# Substitutions in a minibinder against a Haloarcula DUF7344 protein

The target was a DUF7344 domain-containing protein from Haloarcula, possibly represented here by a single domain. Its binding site was a largely helical surface, with a nonpolar patch bordered by polar and charged side chains.

Target sequence: MLKRLLSSGDEPEPPAVSVPFDALLDIAQSERRRQCLRTVNEHGRLELTDLAEVVAAAEVNTTRDQLQSQQRKRVYVSLYQTHIAKLDNTGLVRWSQTNGTVCATAETGPAVDALNDLADRTTGGDC

Starting binder, 64 residues in three helices: SSAREELERLRRIIEEESKRLGEEGERFLEKFRKYYEKKKNDIPKALKLAMYAVALIELYKAQQ

In silico complex, binder last:
Amino acid sequence: MLKRLLSSGDEPEPPAVSVPFDALLDIAQSERRRQCLRTVNEHGRLELTDLAEVVAAAEVNTTRDQLQSQQRKRVYVSLYQTHIAKLDNTGLVRWSQTNGTVCATAETGPAVDALNDLADRTTGGDC
Amino acid sequence: SSAREELERLRRIIEEESKRLGEEGERFLEKFRKYYEKKKNDIPKALKLAMYAVALIELYKAQQ
Repeated sequence: MLKRLLSSGDEPEPPAVSVPFDALLDIAQSERRRQCLRTVNEHGRLELTDLAEVVAAAEVNTTRDQLQSQQRKRVYVSLYQTHIAKLDNTGLVRWSQTNGTVCATAETGPAVDALNDLADRTTGGDC
Repeated sequence: SSAREELERLRRIIEEESKRLGEEGERFLEKFRKYYEKKKNDIPKALKLAMYAVALIELYKAQQ
């Protein structure tokens, strides 16, 4: 299991990522999964249909209004069958099939922060 | 050609450094190799994968 990225002490309250080191690679390597996690973090809670529209629009670089039905459907099926389950199983989101909603958890923000830090490091993260 | 050379350099670093990180490093390397195989024919995507992997290794080491 990956050690905490943000703390050298035993501080349970800070937004520390407890997600395993190799699980962060699993998220980082998937553009769709990264976008899902960021979108859930931004909204806190949203319906899976709305999440699929945001992700699909981002992938094809268009607006939700201009998104084609097939593009939306493909992403929705992929999220429903694969990505949401993986994010839910790791505690990075909470999926409610009854309500059709995806919610951020205490781990969502820290994981997004870790992924942003990775991007900064890979682009020469000066500042 | 420069992107392919950079990719191979990063792959070497990932292999060497992951092996030094014990069981967690071995699990990480196994996942990296799996994802690399899926992306190896798309150099930009493979390069992005490798760059993320190096950055994760650096972050993990910084926690030790």

Initially, binder helices 2 and 3 covered the target's Phe21, Leu24, Leu25, Ala28 and Leu118, while helix 2 also met its Asp22, Asp26 and Gln29. Each mutant was compared with the parent sequence, meaning the best design up to that point. All structures and binding outcomes were computational predictions rather than measurements.

1. Relative to the parent sequence, M51L was predicted to bind about equally well. Methionine and leucine at this helix 3 position both rested against target Thr122, suggesting that either nonpolar side chain could serve. Met51 was retained.

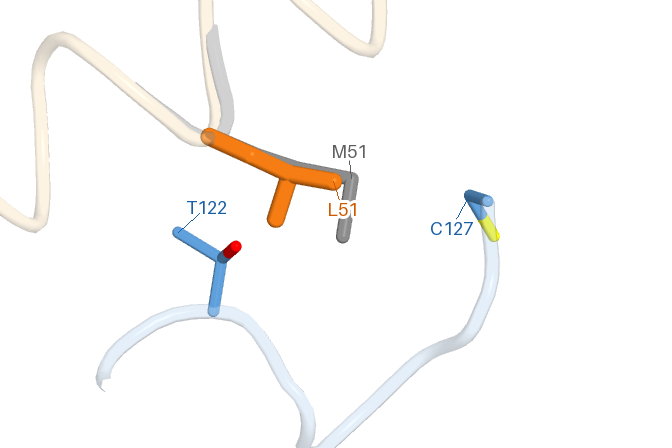
M51L beside target Thr122 and Cys127, with the old side chain in gray, the new one in orange and target residues in blue. Here and below, any dashes link polar atoms that lie close in one sampled model; the discussion ignores those that don't recur across predictions.

2. With Y52Q and L59R on helix 3, the modelled hold on the target was firmer. Tyr52 had lain against target Ala28 and Leu118, whereas glutamine hydrogen-bonded to target Gln29 and touched Leu118 and Thr122. Leu59 had scarcely reached the target, but the longer, positively charged arginine met its Ala114 and formed a salt bridge with Asp117. The binder also shifted, gaining a salt bridge from its Arg27 to target Asp22 and losing the hydrogen bond from its Lys39 to target Gln29. Both substitutions were carried forward, and neither could be credited alone.

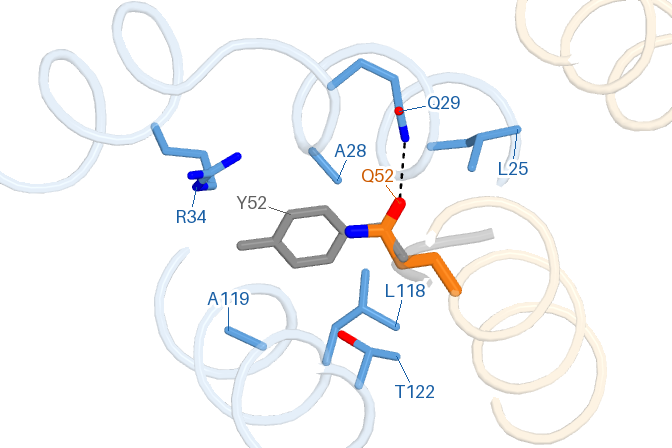
Y52Q among target residues including Ala28, Gln29, Leu118 and Thr122.

3. L49P made predicted binding much weaker. Both side chains only grazed target Leu25 and Gln29, so direct contacts explained little, although binder Arg27 lost its salt bridge. Proline lacks the backbone hydrogen needed for helical hydrogen bonding and probably strained helix 3. Leu49 stayed.

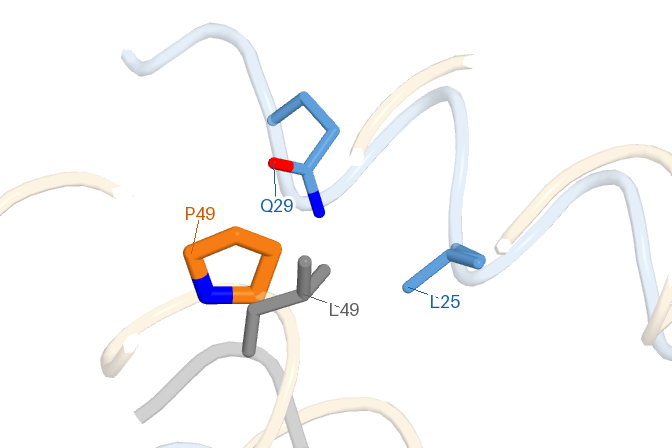
L49P near target Leu25 and Gln29.

4. Y60M, on helix 3, was computed to enhance affinity and was kept. Like tyrosine, methionine lay against target Phe21. Binder Arg59 and Gln63 now reached that ring too, and Gln63 hydrogen-bonded to the backbone of target Val17. The slimmer, flexible side chain may have let this end of the helix settle closer, outweighing the loss of binder Leu21's contact with Phe21 and of binder Lys31's salt bridge to target Asp22.

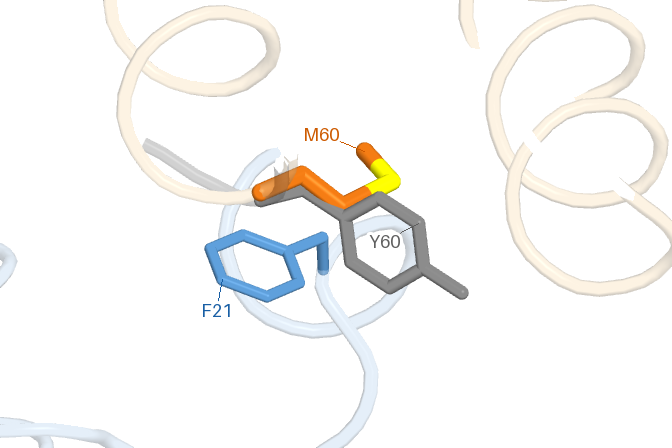
Y60M beside target Phe21.

5. Y35L and K48T together left the design a stronger predicted binder, and both entered the parent sequence. On helix 2, leucine gave up tyrosine's hydrogen bond to target Asp26, but still touched Gln29 and now reached Leu25. Binder Phe32 and Leu49 also closed around Leu25. On helix 3, Lys48 had made no consistent contact, and threonine only brushed target Thr122. Better burial of Leu25 was a plausible explanation, although the substitutions were not tested separately.

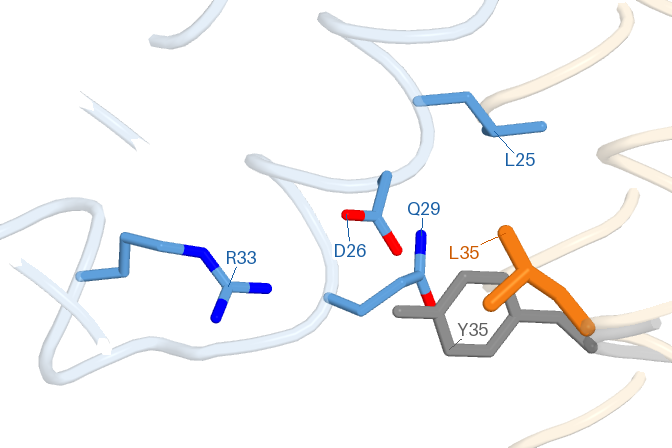
Y35L with target Leu25, Asp26, Gln29 and Arg33.

6. The binding prediction for K39L with R59L was a large loss. Lys39 on helix 2 had rested against target Gln29, which leucine hardly reached. Leu59 still touched target Phe21 but lacked arginine's contact with Ala114 and salt bridge to Asp117. Binder Glu58 also lost its salt bridge to target Arg121. These polar margins seemed to suit long, charged side chains, and the pair was discarded.

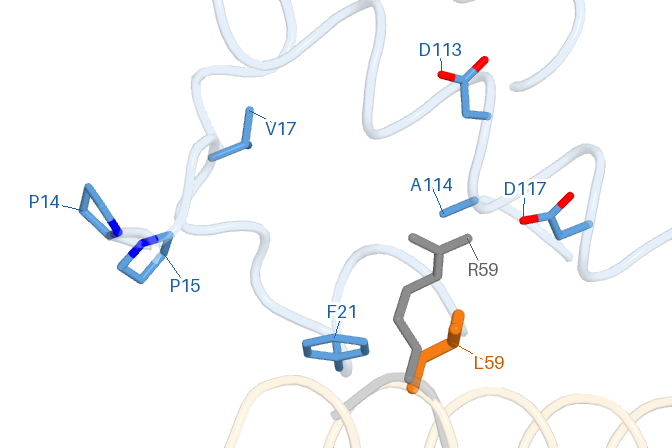
R59L among target residues including Phe21, Asp113, Ala114 and Asp117.

7. Relative to the parent sequence, the mutant with E24D and M51Y was expected to bind far worse, and it was dropped. Glu24 on helix 2 had only skimmed target Phe21, while Met51 had touched target Thr122. The mutant could not be placed reliably, so its contacts were unknown. Since leucine had been tolerated at position 51, tyrosine's bulky ring was one possible cause.

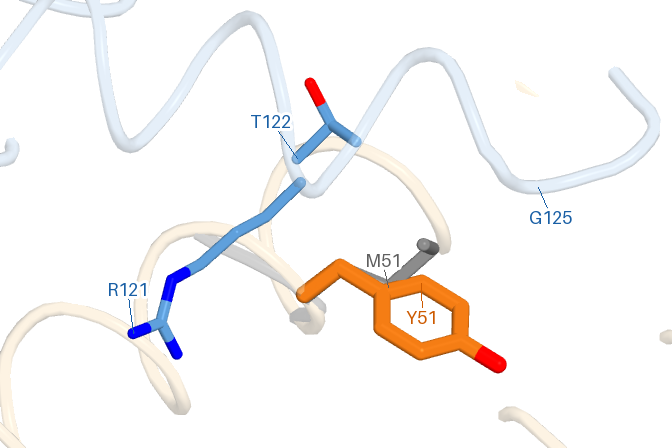
M51Y laid onto the parent's pose, near target Arg121, Thr122 and Gly125.

8. With K39Y and L56M, the modelled hold was far looser, and neither substitution was kept. Leu56 on helix 3 had occupied the centre of the patch, against target Phe21, Leu24, Leu25 and Leu118, while Lys39 had met target Gln29. No dependable arrangement emerged for the mutant. Methionine might have fitted less snugly than branched leucine, but the tyrosine could equally have been responsible.

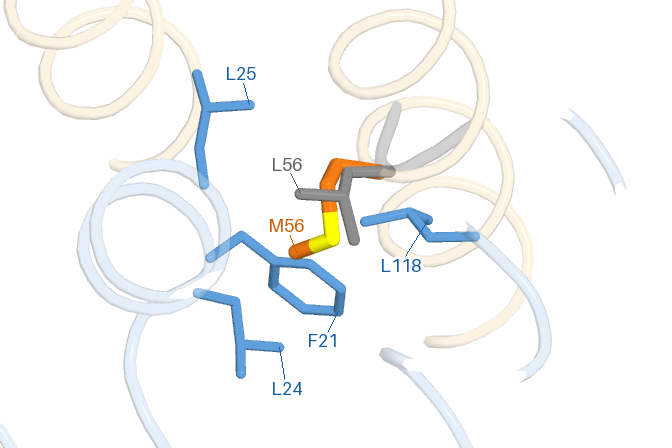
L56M laid onto the parent's pose, among target Phe21, Leu24, Leu25 and Leu118.

9. R20K made no appreciable difference to predicted binding. This helix 1 position kept its positive charge and had no persistent target contact with either side chain. The parent sequence retained Arg20.

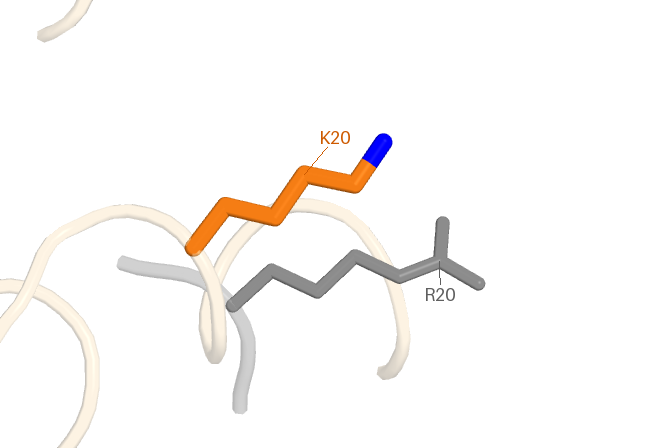
R20K, with no target residue close enough to be drawn.

10. L35S with A55V was computed to reduce affinity sharply and was set aside. Leu35 had covered target Leu25 and Gln29, while Ala55 on helix 3 had lightly touched target Leu118 and Arg121. The mutant's placement was uncertain. Small, polar serine could have exposed the nonpolar patch, and valine, which branches close to the backbone, could have crowded the interface or weakened the helix.

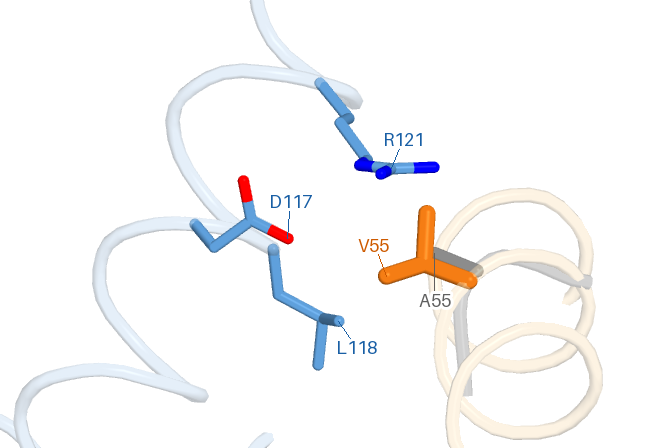
A55V laid onto the parent's pose, near target Asp117, Leu118 and Arg121.

11. F32L, L56K and Q63E left the design a much weaker predicted binder, with no trustworthy bound structure, and were rejected. Phe32 on helix 2 had touched target Leu25, Leu56 had filled the central patch, and Gln63 had met target Ala16, Val17 and Phe21. Burying lysine's charge among nonpolar residues was the likeliest cost, though its effect was not isolated.

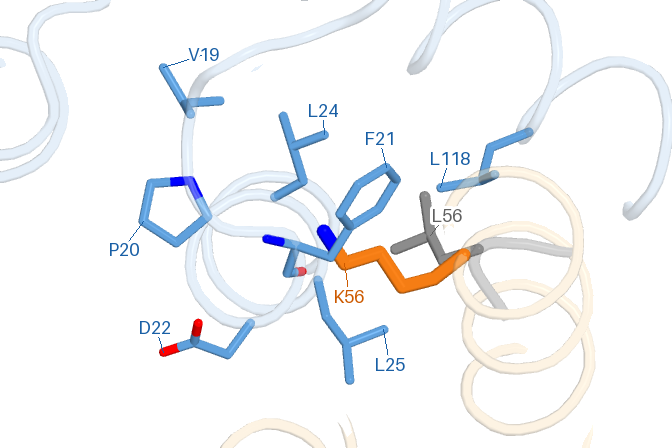
L56K laid onto the parent's pose, with target residues including Phe21, Leu24, Leu25 and Leu118.

12. The prediction for R27K, K31D and E58D was a large loss of binding, and none was adopted. On helix 2, Arg27 had grazed target Asp22, and Lys31 had lain against Asp22 and Asp26. On helix 3, Glu58 had paired with target Arg121. New contacts could not be assigned, but aspartate at 31 would probably be repelled by the two target acids, and at 58 might fall short of its partner.

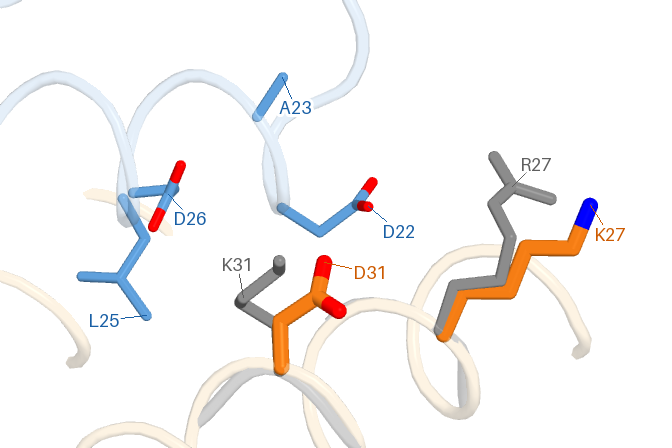
K31D and R27K laid onto the parent's pose, beside target Asp22, Ala23, Leu25 and Asp26.

13. Relative to the parent sequence, the mutant with S2P, E15A and Q52V was predicted to bind better, and all three were carried forward. Valine traded glutamine's hydrogen bond to target Gln29 for packing against Leu25, Ala28, Arg34 and Leu118. Binder Lys39 now hydrogen-bonded to Gln29, and binder Lys31 formed a salt bridge with target Asp26, although binder Glu58 lost its own. A compact nonpolar residue appeared to suit position 52. Positions 2 and 15 on helix 1 had no lasting target contact before or after, but could have contributed through the fold.

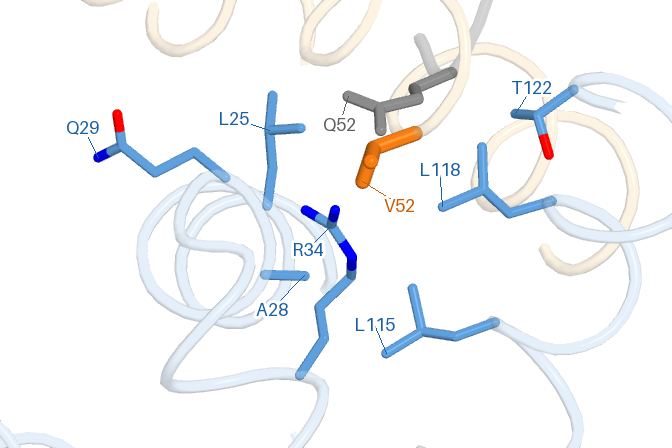
Q52V among target residues including Leu25, Ala28, Gln29, Arg34 and Leu118.

14. With F32V, L49F and A55L, the computed hold was far looser, so the parent sequence stood. Phe32 and Leu49 had both pressed against target Leu25, and Ala55 had just reached target Ala114 and Asp117. The mutant had no reliable pose. Reshaping the cluster around Leu25 may have spoiled its fit, or leucine may have been too large at 55.

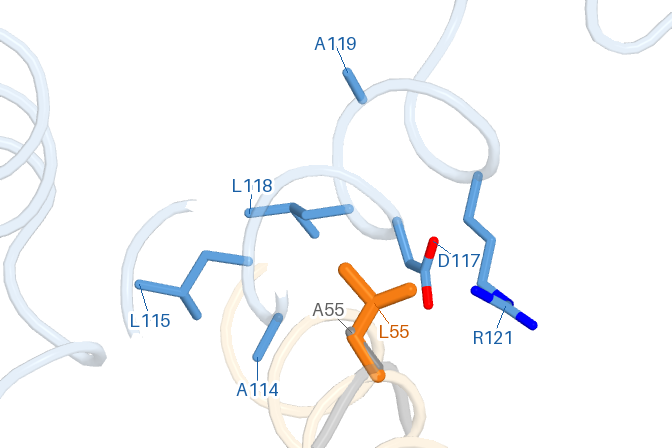
A55L laid onto the parent's pose, near target residues including Ala114, Asp117 and Leu118.

15. K39E with A53D made predicted binding much weaker, and both were discarded. Lys39 had hydrogen-bonded to target Gln29, and Ala53 on helix 3 had made marginal contact with target Leu25. The new contacts were unresolved. Glutamate could not donate lysine's hydrogen bond, and aspartate may have introduced an unfavorable charge beside the nonpolar cluster.

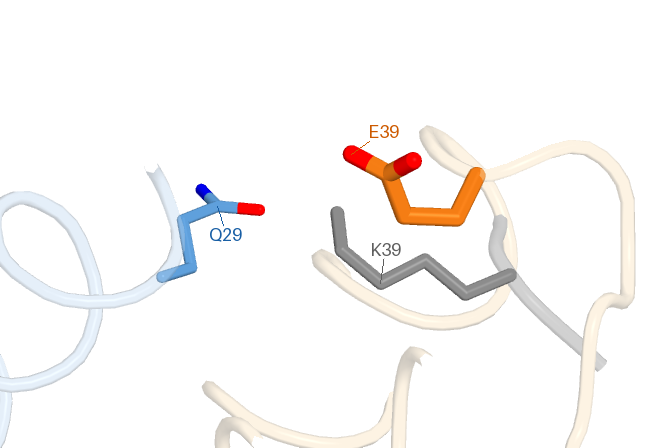
K39E laid onto the parent's pose, beside target Gln29.

16. L35P was computed to reduce affinity greatly and was not kept. Leu35 had packed against target Leu25 and Gln29, whereas the mutant could not be positioned with confidence. Proline probably both removed that packing and distorted helix 2.

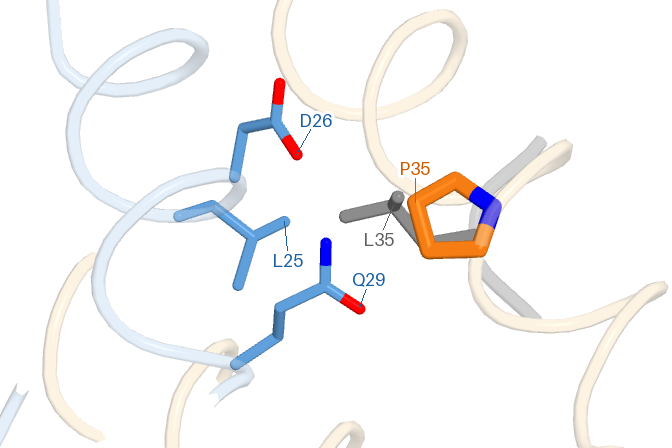
L35P laid onto the parent's pose, near target Leu25, Asp26 and Gln29.

The best design was mutant 13, which was predicted to bind far better than the starting binder, through a confidently modelled interface. It differed from the start by S2P, E15A, Y35L, K48T, Y52V, L59R and Y60M.

Final sequence: SPAREELERLRRIIAEESKRLGEEGERFLEKFRKLYEKKKNDIPKALTLAMVAVALIERMKAQQ

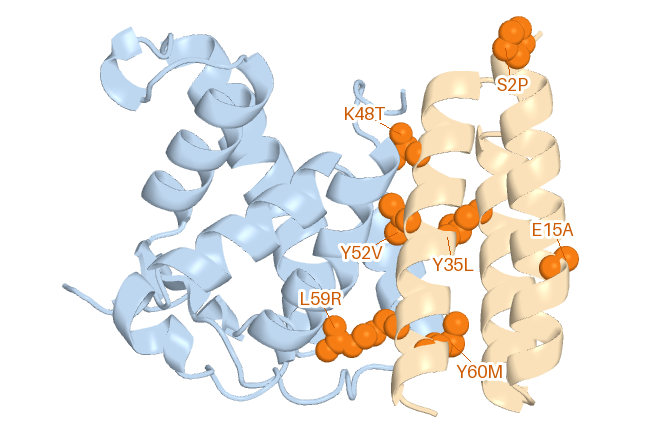
The final complex, with the target in pale blue, the binder in pale orange and side chains that differ from the start as orange spheres.

For this target, the predictions favored a closely fitted nonpolar centre. Binder Phe28 and Leu56 spanned target Phe21 and Leu25. Binder Phe32, Leu35, Leu49 and compact Val52 enclosed Leu25, while flexible Met60 and Met51 covered target Phe21 and Leu118, respectively. At the rim, long polar side chains were favored: binder Lys31 paired with target Asp26, Lys39 with target Gln29, and Arg59 with target Asp113, while Arg59 and Gln63 hydrogen-bonded to the target's loop backbone at Pro15 and Val17.

The predictions disfavored proline within the contacting helices. Less certainly, because these substitutions came in combinations, they also argued against charge at binder positions 53 and 56, acids at 31 and 39, loss of arginine at 59, small residues at 32 and 35, and added bulk at 51 and 55.